# A nanobody interface on a trafficking protein particle complex subunit

The surface covered by the binder spans a helical face, the edge of a neighbouring sheet and several loops, and it mixes exposed aromatic side chains with charges of both signs. It belongs to a eukaryotic trafficking protein particle complex subunit, and the binder is a nanobody. All structures and binding outcomes described here are computed, and none comes from an assay.

Target sequence: MEKINAELFTLTYGSTVRQLLIDNEENVDAVNVQLDKMGYNIGIRLVDEFLAKSSGARCRDFKEAAEMIAKHGLKMFLGVTASVSNWNADNTECSLIMDDNPMVDFVELPEQYSNLSYCNMLCGVFRGALEMVNMRVECWYVRDLLRGDDVFEMRLKLLEVTAESYNDED

Starting nanobody: EVQLVESGGGLVQAGGSLRLSCAASGSDIIAFYKRWYRQAPGKQRELVASILDDGNARYVDSVKGRFTISRDNAENTLYLQMNSLKPEDTAVYYCWDYLPGRRPREYWGQGTQVTVSS

The two are predicted to dock like this:
Amino acid sequence: MEKINAELFTLTYGSTVRQLLIDNEENVDAVNVQLDKMGYNIGIRLVDEFLAKSSGARCRDFKEAAEMIAKHGLKMFLGVTASVSNWNADNTECSLIMDDNPMVDFVELPEQYSNLSYCNMLCGVFRGALEMVNMRVECWYVRDLLRGDDVFEMRLKLLEVTAESYNDED
Amino acid sequence: EVQLVESGGGLVQAGGSLRLSCAASGSDIIAFYKRWYRQAPGKQRELVASILDDGNARYVDSVKGRFTISRDNAENTLYLQMNSLKPEDTAVYYCWDYLPGRRPREYWGQGTQVTVSS
């Protein structure tokens, strides 16, 4: 059942990207925005599925949240886990690295789509989920198998921890 | 490249109102997600309100019921209606856009000063 759900996600994602390219008249920047929007709306609804501790409480530490995304969030969507590395000195920026990404098996991007972030919906998911635990982040790919790199490297950068109004009981 | 320009700030007495505007230019892409932030002297910049492209808005507790965020997507303009202003609302107000992509970018305006006298 879970494997079927992951395969359905992967199989339909390419069709979604293609339809967005058609709908946006090949405007890649607009497609990147729409993929992020789809992901954000999913992430705010799934925050407790992969950012909740075993106690049921939400994560409030960025390092802990990055580990839970690498272990649980990416597993939910891709069936793989990532390693967390490349921390900056302040522990506000890190990389999630994975050798394999099933979403891009059998995908080739023409050069005219060089600015397309094909997997940008996942960046949106984690950005939306992290906002629900009071962490505003940037999320993007710095290495990408679709561009000839050896791995996928998703970068997370903590921009702000908000102090107000994001209690999970409200 | 996106440029954001705030306007509408000024000096107002407590209990008064102001309407801030933020015009975005330099791109045909309409940001899905827009926000207002503010920064009081000697304090860190803090979130005030956010709005999605469909008008769904969220507010921090300190401004709920007093401030209304809105946007005009055709004009790529963001608004903040501030009512029942208090001296603690005194700050420079910034609009903010986030543009996702291969290299995401956040864009900030120059800020507009709001001063609320007691």

Numbering is sequential along each chain and follows no antibody scheme. Each step modifies the best binder so far, the incumbent, and is compared with it.

## The CDR3 tip and the face beside CDR2

Step 1 is R102->H. This CDR3 arginine hydrogen-bonds to the backbone of target S114 and lies against N115, L116, S117 and the like-charged R147. The substitution is predicted to hurt binding. The variant has no reliable placement, perhaps because histidine lacks the reach to engage that loop.

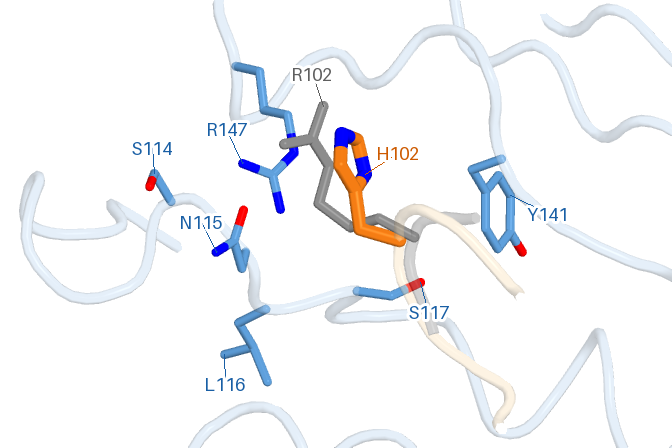
R102->H beside target S114 to S117 and R147, with the old side chain in gray, the new one in orange and target residues in blue. The close-ups each come from a single predicted structure, whose polar contacts are dashed; the text follows the consensus of the predictions, so the two can differ.

Step 2 combines S50->G/W96->N. S50 in CDR2 has no steady partner, while W96 in CDR3 rests on target R136. If both substitutions are made, predicted binding is far better, and this variant becomes the incumbent. The G50 backbone now hydrogen-bonds to target Y166, N96 only grazes R136, and binder Y33 loses its bond to target E131. Removing the serine side chain may admit Y166, but neither substitution can be credited alone.

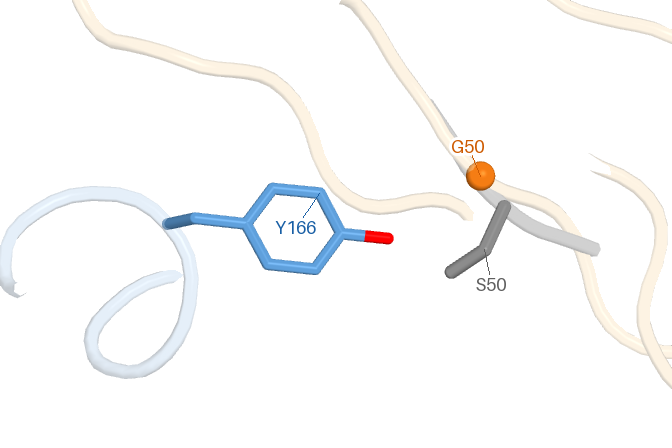
S50->G with target Y166.

Step 3, R58->N, replaces a CDR2 arginine that lies against target Y166. In the model, this greatly weakens binding. N58 finds no lasting contact, and hydrogen bonds from binder G50 to target Y166 and from binder Y37 to target E160 disappear. The arginine may help hold the target's terminal segment in place.

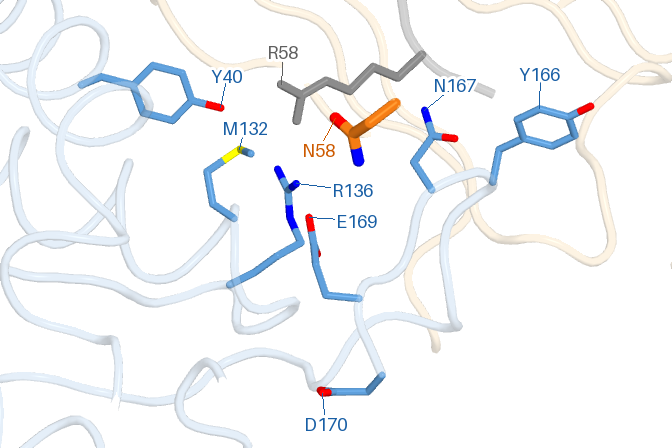
R58->N among target Y40, M132, R136, Y166 and N167.

Step 4, R58->M, puts a long, uncharged chain in place of the same arginine on target Y166. The binder bearing it is predicted to hold the target far less well than the incumbent. No dependable complex emerges, which suggests that length alone is insufficient.

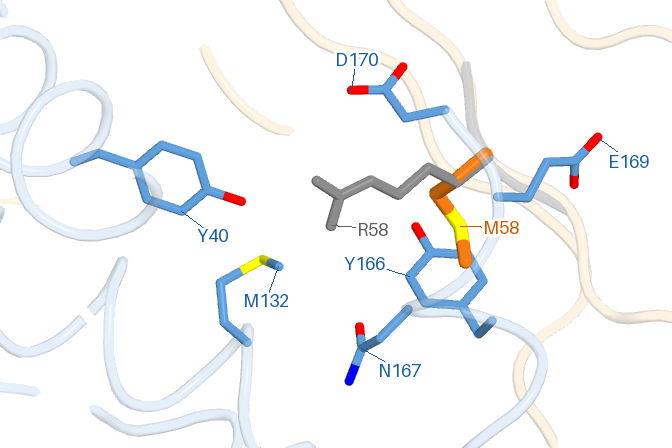
R58->M, laid onto the earlier design's pose, near target Y40, M132 and Y166.

Step 5, R58->F, exchanges the arginine on target Y166 for an aromatic ring. With it included, the binder is expected to fall far short of the incumbent. Its placement is again uncertain. All three replacements remove a positive, hydrogen-bonding group, which probably suits the acidic stretch around Y166.

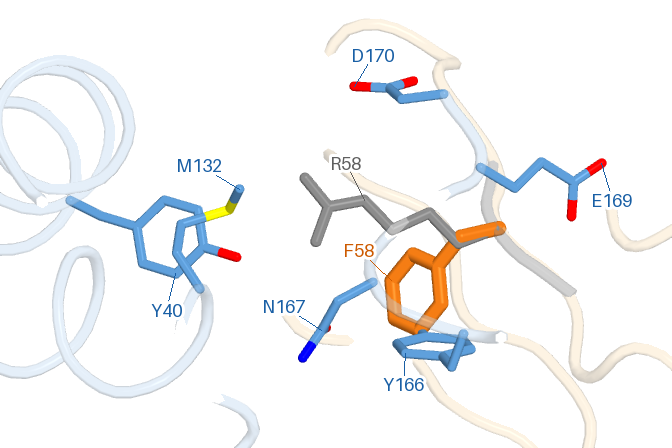
R58->F, laid onto the earlier design's pose, near target Y40, Y166 and E169.

## CDR3 along the sheet and loops

Step 6 is Y98->Q, at a CDR3 tyrosine resting on target R127 and E138. The variant looks, by prediction, like a much worse binder than the incumbent. It yields no trustworthy pose. Glutamine keeps polarity but presumably cannot replace a broad ring against these side chains.

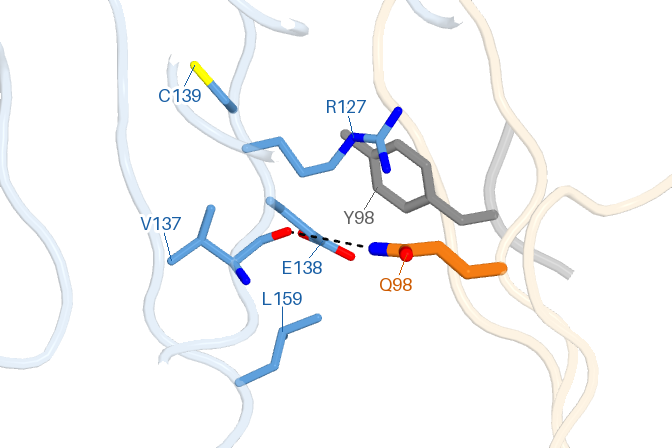
Y98->Q near target R127, E138 and L159.

Step 7, N96->Q, lengthens a residue that only brushes target R136. Modelled binding suffers. Q96 is equally peripheral, and although binder Y98 gains hydrogen bonds to target D36 and R127, binder I29 leaves target D29 and A30. The longer chain may shift the binder's seating, though its own contacts do not explain the loss.

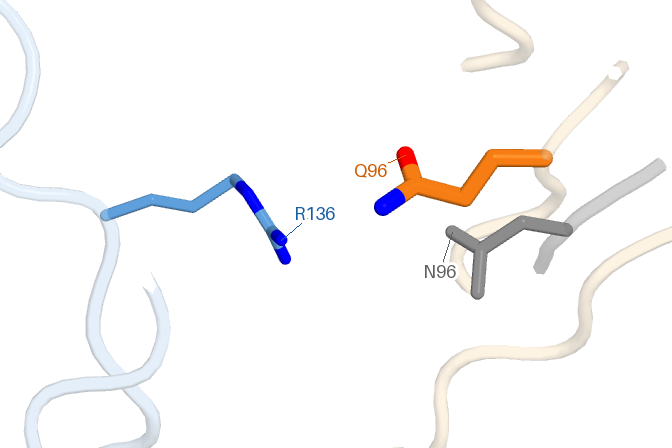
N96->Q beside target R136.

Step 8, R102->P, returns to the arginine spanning target S114 to S117 and R147. If proline is placed here, binding is likely to be poorer. P102 retains only S117, so lost reach and hydrogen bonding are plausible causes.

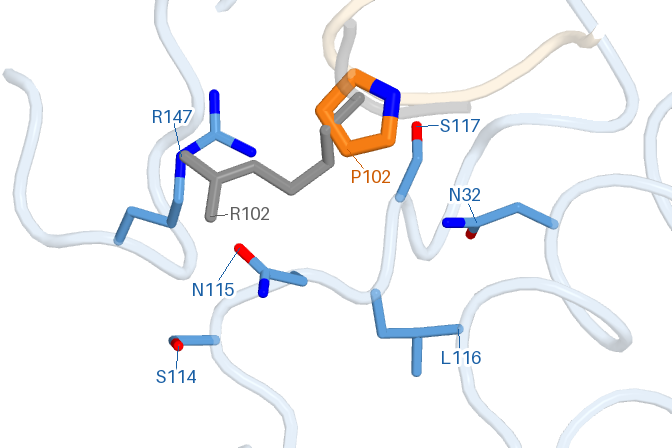
R102->P with target N32, S114 to S117 and R147.

Step 9, R102->D, reverses the charge of that arginine, which sits near target R147. The computed effect is weaker binding. D102 forms no salt bridge with R147 and instead approaches the like-charged target D29, while binder I29 slips off D29 and A30. Taken with histidine and proline, this suggests that arginine's reach outweighs any repulsion from R147.

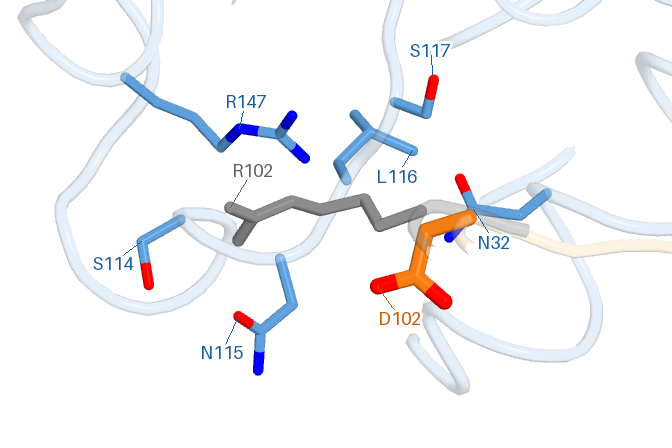
R102->D with target N32, S114 to S117 and R147.

## The helical face and its surroundings

Step 10, F32->Y, adds a hydroxyl to a CDR1 ring lying on target K37 and Y40. The binder bearing it is predicted to hold the target better, and it becomes the incumbent. Y32 keeps that packing and hydrogen-bonds to target D36 and R127, probably because its hydroxyl can both donate and accept. Elsewhere, binder Y33, R58 and R102 gain hydrogen bonds to target E131, Y40 and N115, respectively.

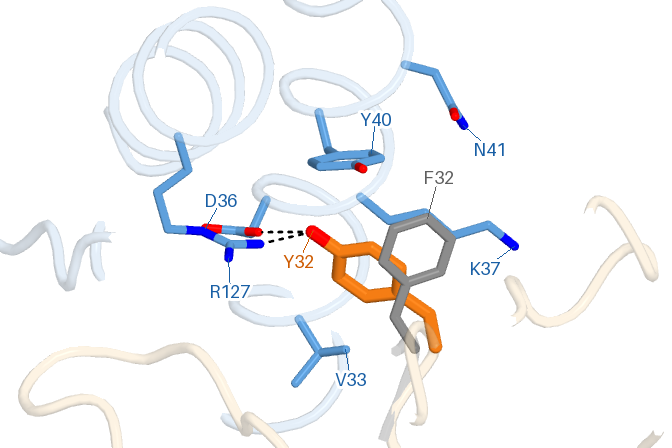
F32->Y among target D36, K37, Y40 and R127.

Step 11 is N56->I, at a CDR2 residue in marginal contact with target D168. With isoleucine, the binder is expected to track the incumbent closely, and the substitution is not kept. I56 just reaches target D170, and framework contacts shift from target S165 toward E164. The position seems too peripheral to matter much.

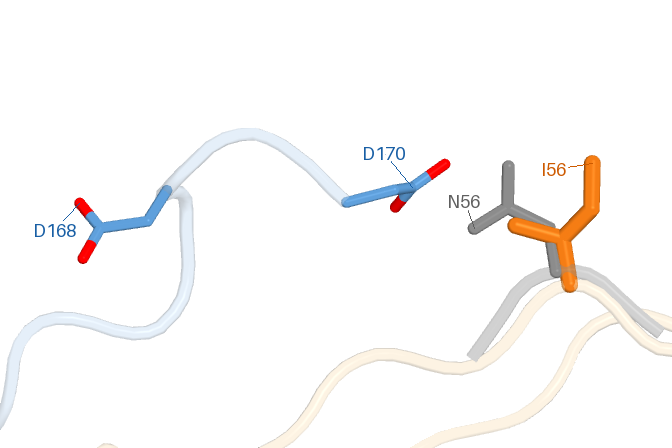
N56->I near target D168 and D170.

Step 12, Y98->D, puts an acid in place of the ring on target R127 and E138. The variant looks far weaker in the prediction. It cannot be placed reliably. Aspartate might pair with R127, but it gives up the ring and could be repelled by E138.

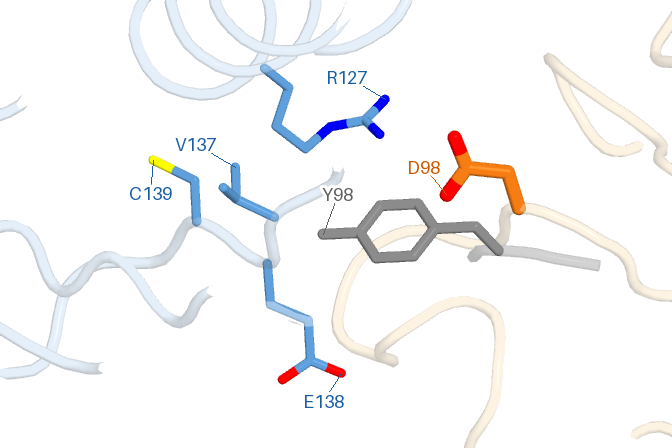
Y98->D, laid onto the earlier design's pose, near target R127 and E138.

Step 13 combines L99->F/G101->Y in CDR3. L99 grazes target V33, and G101 grazes target N32, N120 and W140. The pair is predicted to hurt binding severely. No credible pose remains. Added bulk or lost glycine flexibility could disturb the loop, but the substitutions' effects cannot be separated.

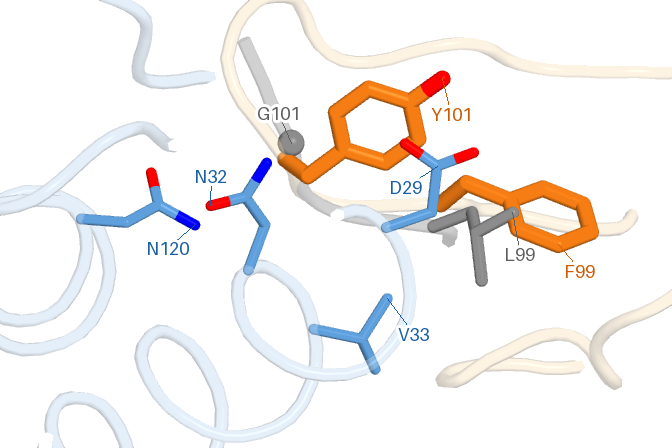
L99->F/G101->Y near target D29, N32, V33 and N120.

Step 14, L52->E, replaces a CDR2 leucine packed against target Y40. If it is made, binding is likely to be far poorer. E52 has no steady partner, binder I29 leaves target A30 and V33, and binder Y32 no longer packs against target D36. A carboxylate probably makes a poor cover for the Y40 ring, loosening the neighbouring contacts.

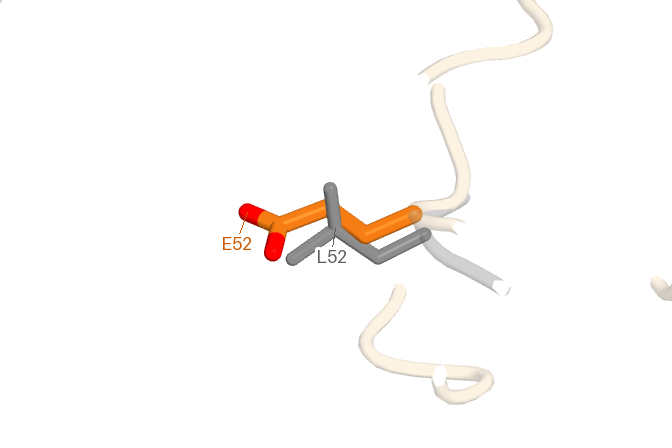
L52->E, with the old binder laid onto the new pose and no target residue close enough to be drawn.

Step 15 is Y59->V. This CDR2 residue pairs its backbone with that of target N167 and touches E169. The substitution leaves computed binding about as it is, and the incumbent stays. V59 preserves both interactions, suggesting that the main chain matters more here than the ring.

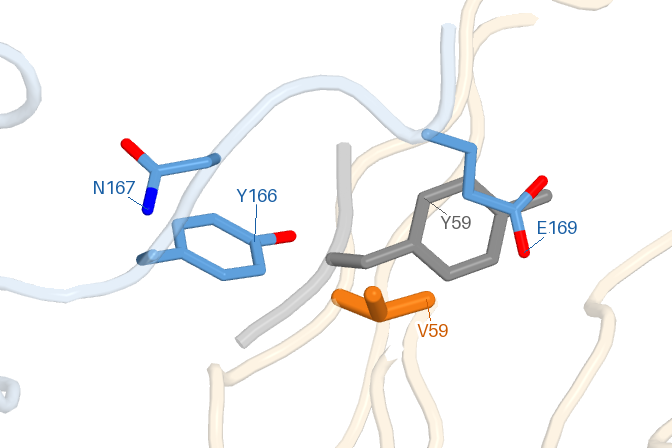
Y59->V beside target Y166, N167 and E169.

Step 16, Y98->F, removes only the hydroxyl from the tyrosine on target R127 and E138. The binder bearing it is predicted to hold far less well than the incumbent. Its pose is unresolved, and the incumbent's packing contacts do not explain so large a loss. Together with glutamine and aspartate, the result implies that both ring and hydroxyl matter in this charged setting.

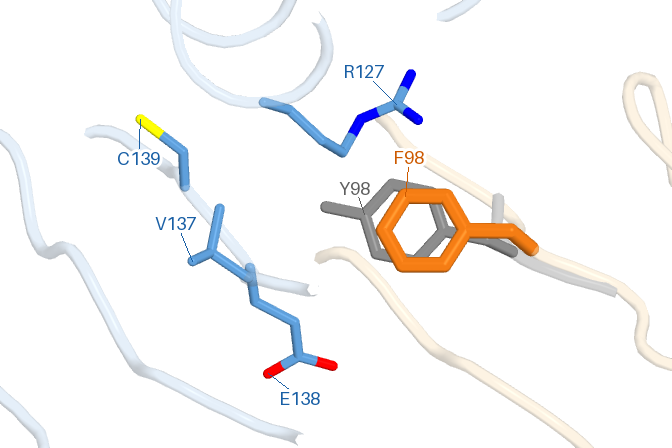
Y98->F near target R127, V137, E138 and C139.

Step 17, I29->F, enlarges a CDR1 residue seated on target D29, A30 and V33. With phenylalanine, the binder is expected to underperform the incumbent by a wide margin. F29 merely skims A30, and binder Y32 loses its packing on target D36. The rigid ring probably fits this patch less well than a branched aliphatic chain.

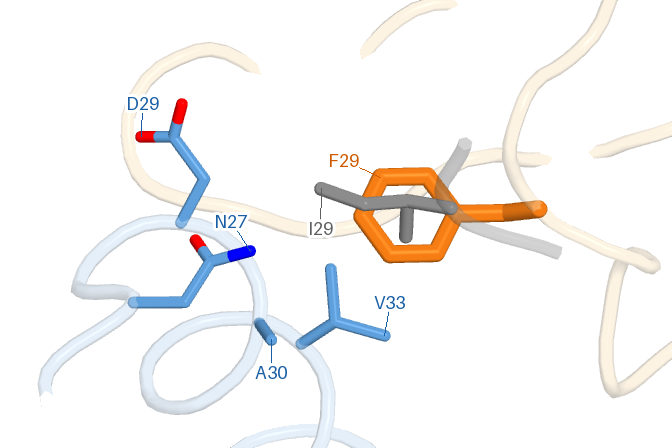
I29->F near target N27, D29, A30 and V33.

Step 18 is Y33->Q. This CDR1 tyrosine rests on target Y40 and hydrogen-bonds to E131 and Y166. The variant looks like a better binder in the prediction and becomes the incumbent. Q33 gives up Y166 but still packs on Y40, and it hydrogen-bonds to Y40, R127 and E131. Binder R58 also gains a salt bridge to target E131. A slimmer amide, able to donate and accept, seems to suit this polar junction.

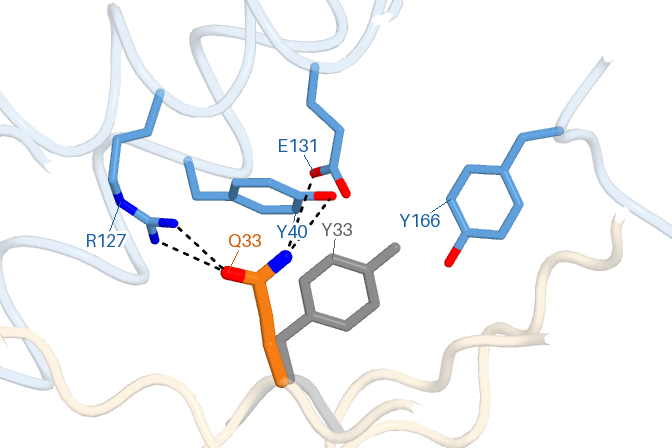
Y33->Q among target Y40, R127, E131 and Y166.

## The assembled interface

The best design carries F32->Y/Y33->Q/S50->G/W96->N. It is predicted to bind far better than the starting nanobody, with a confidently modelled interface.

Final nanobody: EVQLVESGGGLVQAGGSLRLSCAASGSDIIAYQKRWYRQAPGKQRELVAGILDDGNARYVDSVKGRFTISRDNAENTLYLQMNSLKPEDTAVYYCNDYLPGRRPREYWGQGTQVTVSS

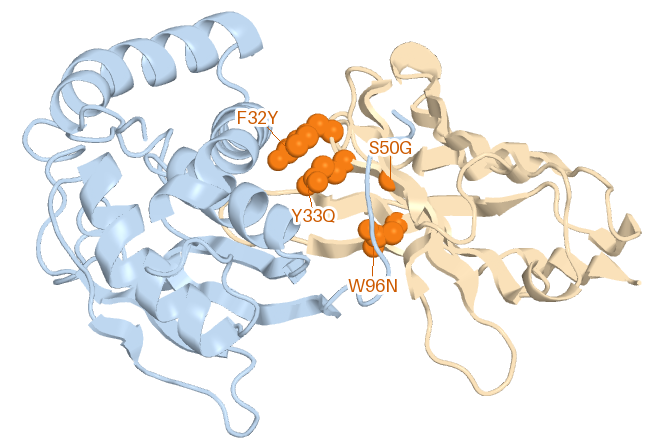
The final complex, with the target in pale blue, the binder in pale orange and side chains that differ from the start as orange spheres.

On the helical face, the predictions favor aliphatic packing, with binder I29 on target A30 and V33 and binder L52 on target Y40. Between the helices they favor neutral hydrogen-bonding groups, with binder Y32 reaching target D36 and R127 and binder Q33 reaching target Y40, R127 and E131. Binder position 98 calls for tyrosine against target R127 and E138. Arginine is preferred at binder position 58, beside target E131, Y166 and D168, and at 102, on the target loop around N115. Binder G50 and N96 are favored as a pair, while positions 56 and 59 tolerate the substitutions tried.

The predictions argue against a bulky ring at binder position 29, an acid at 52, glutamine at 96 and aromatics introduced together at 99 and 101. They also disfavor every tested replacement of binder R58, Y98 and R102, even one as conservative as Y98->F.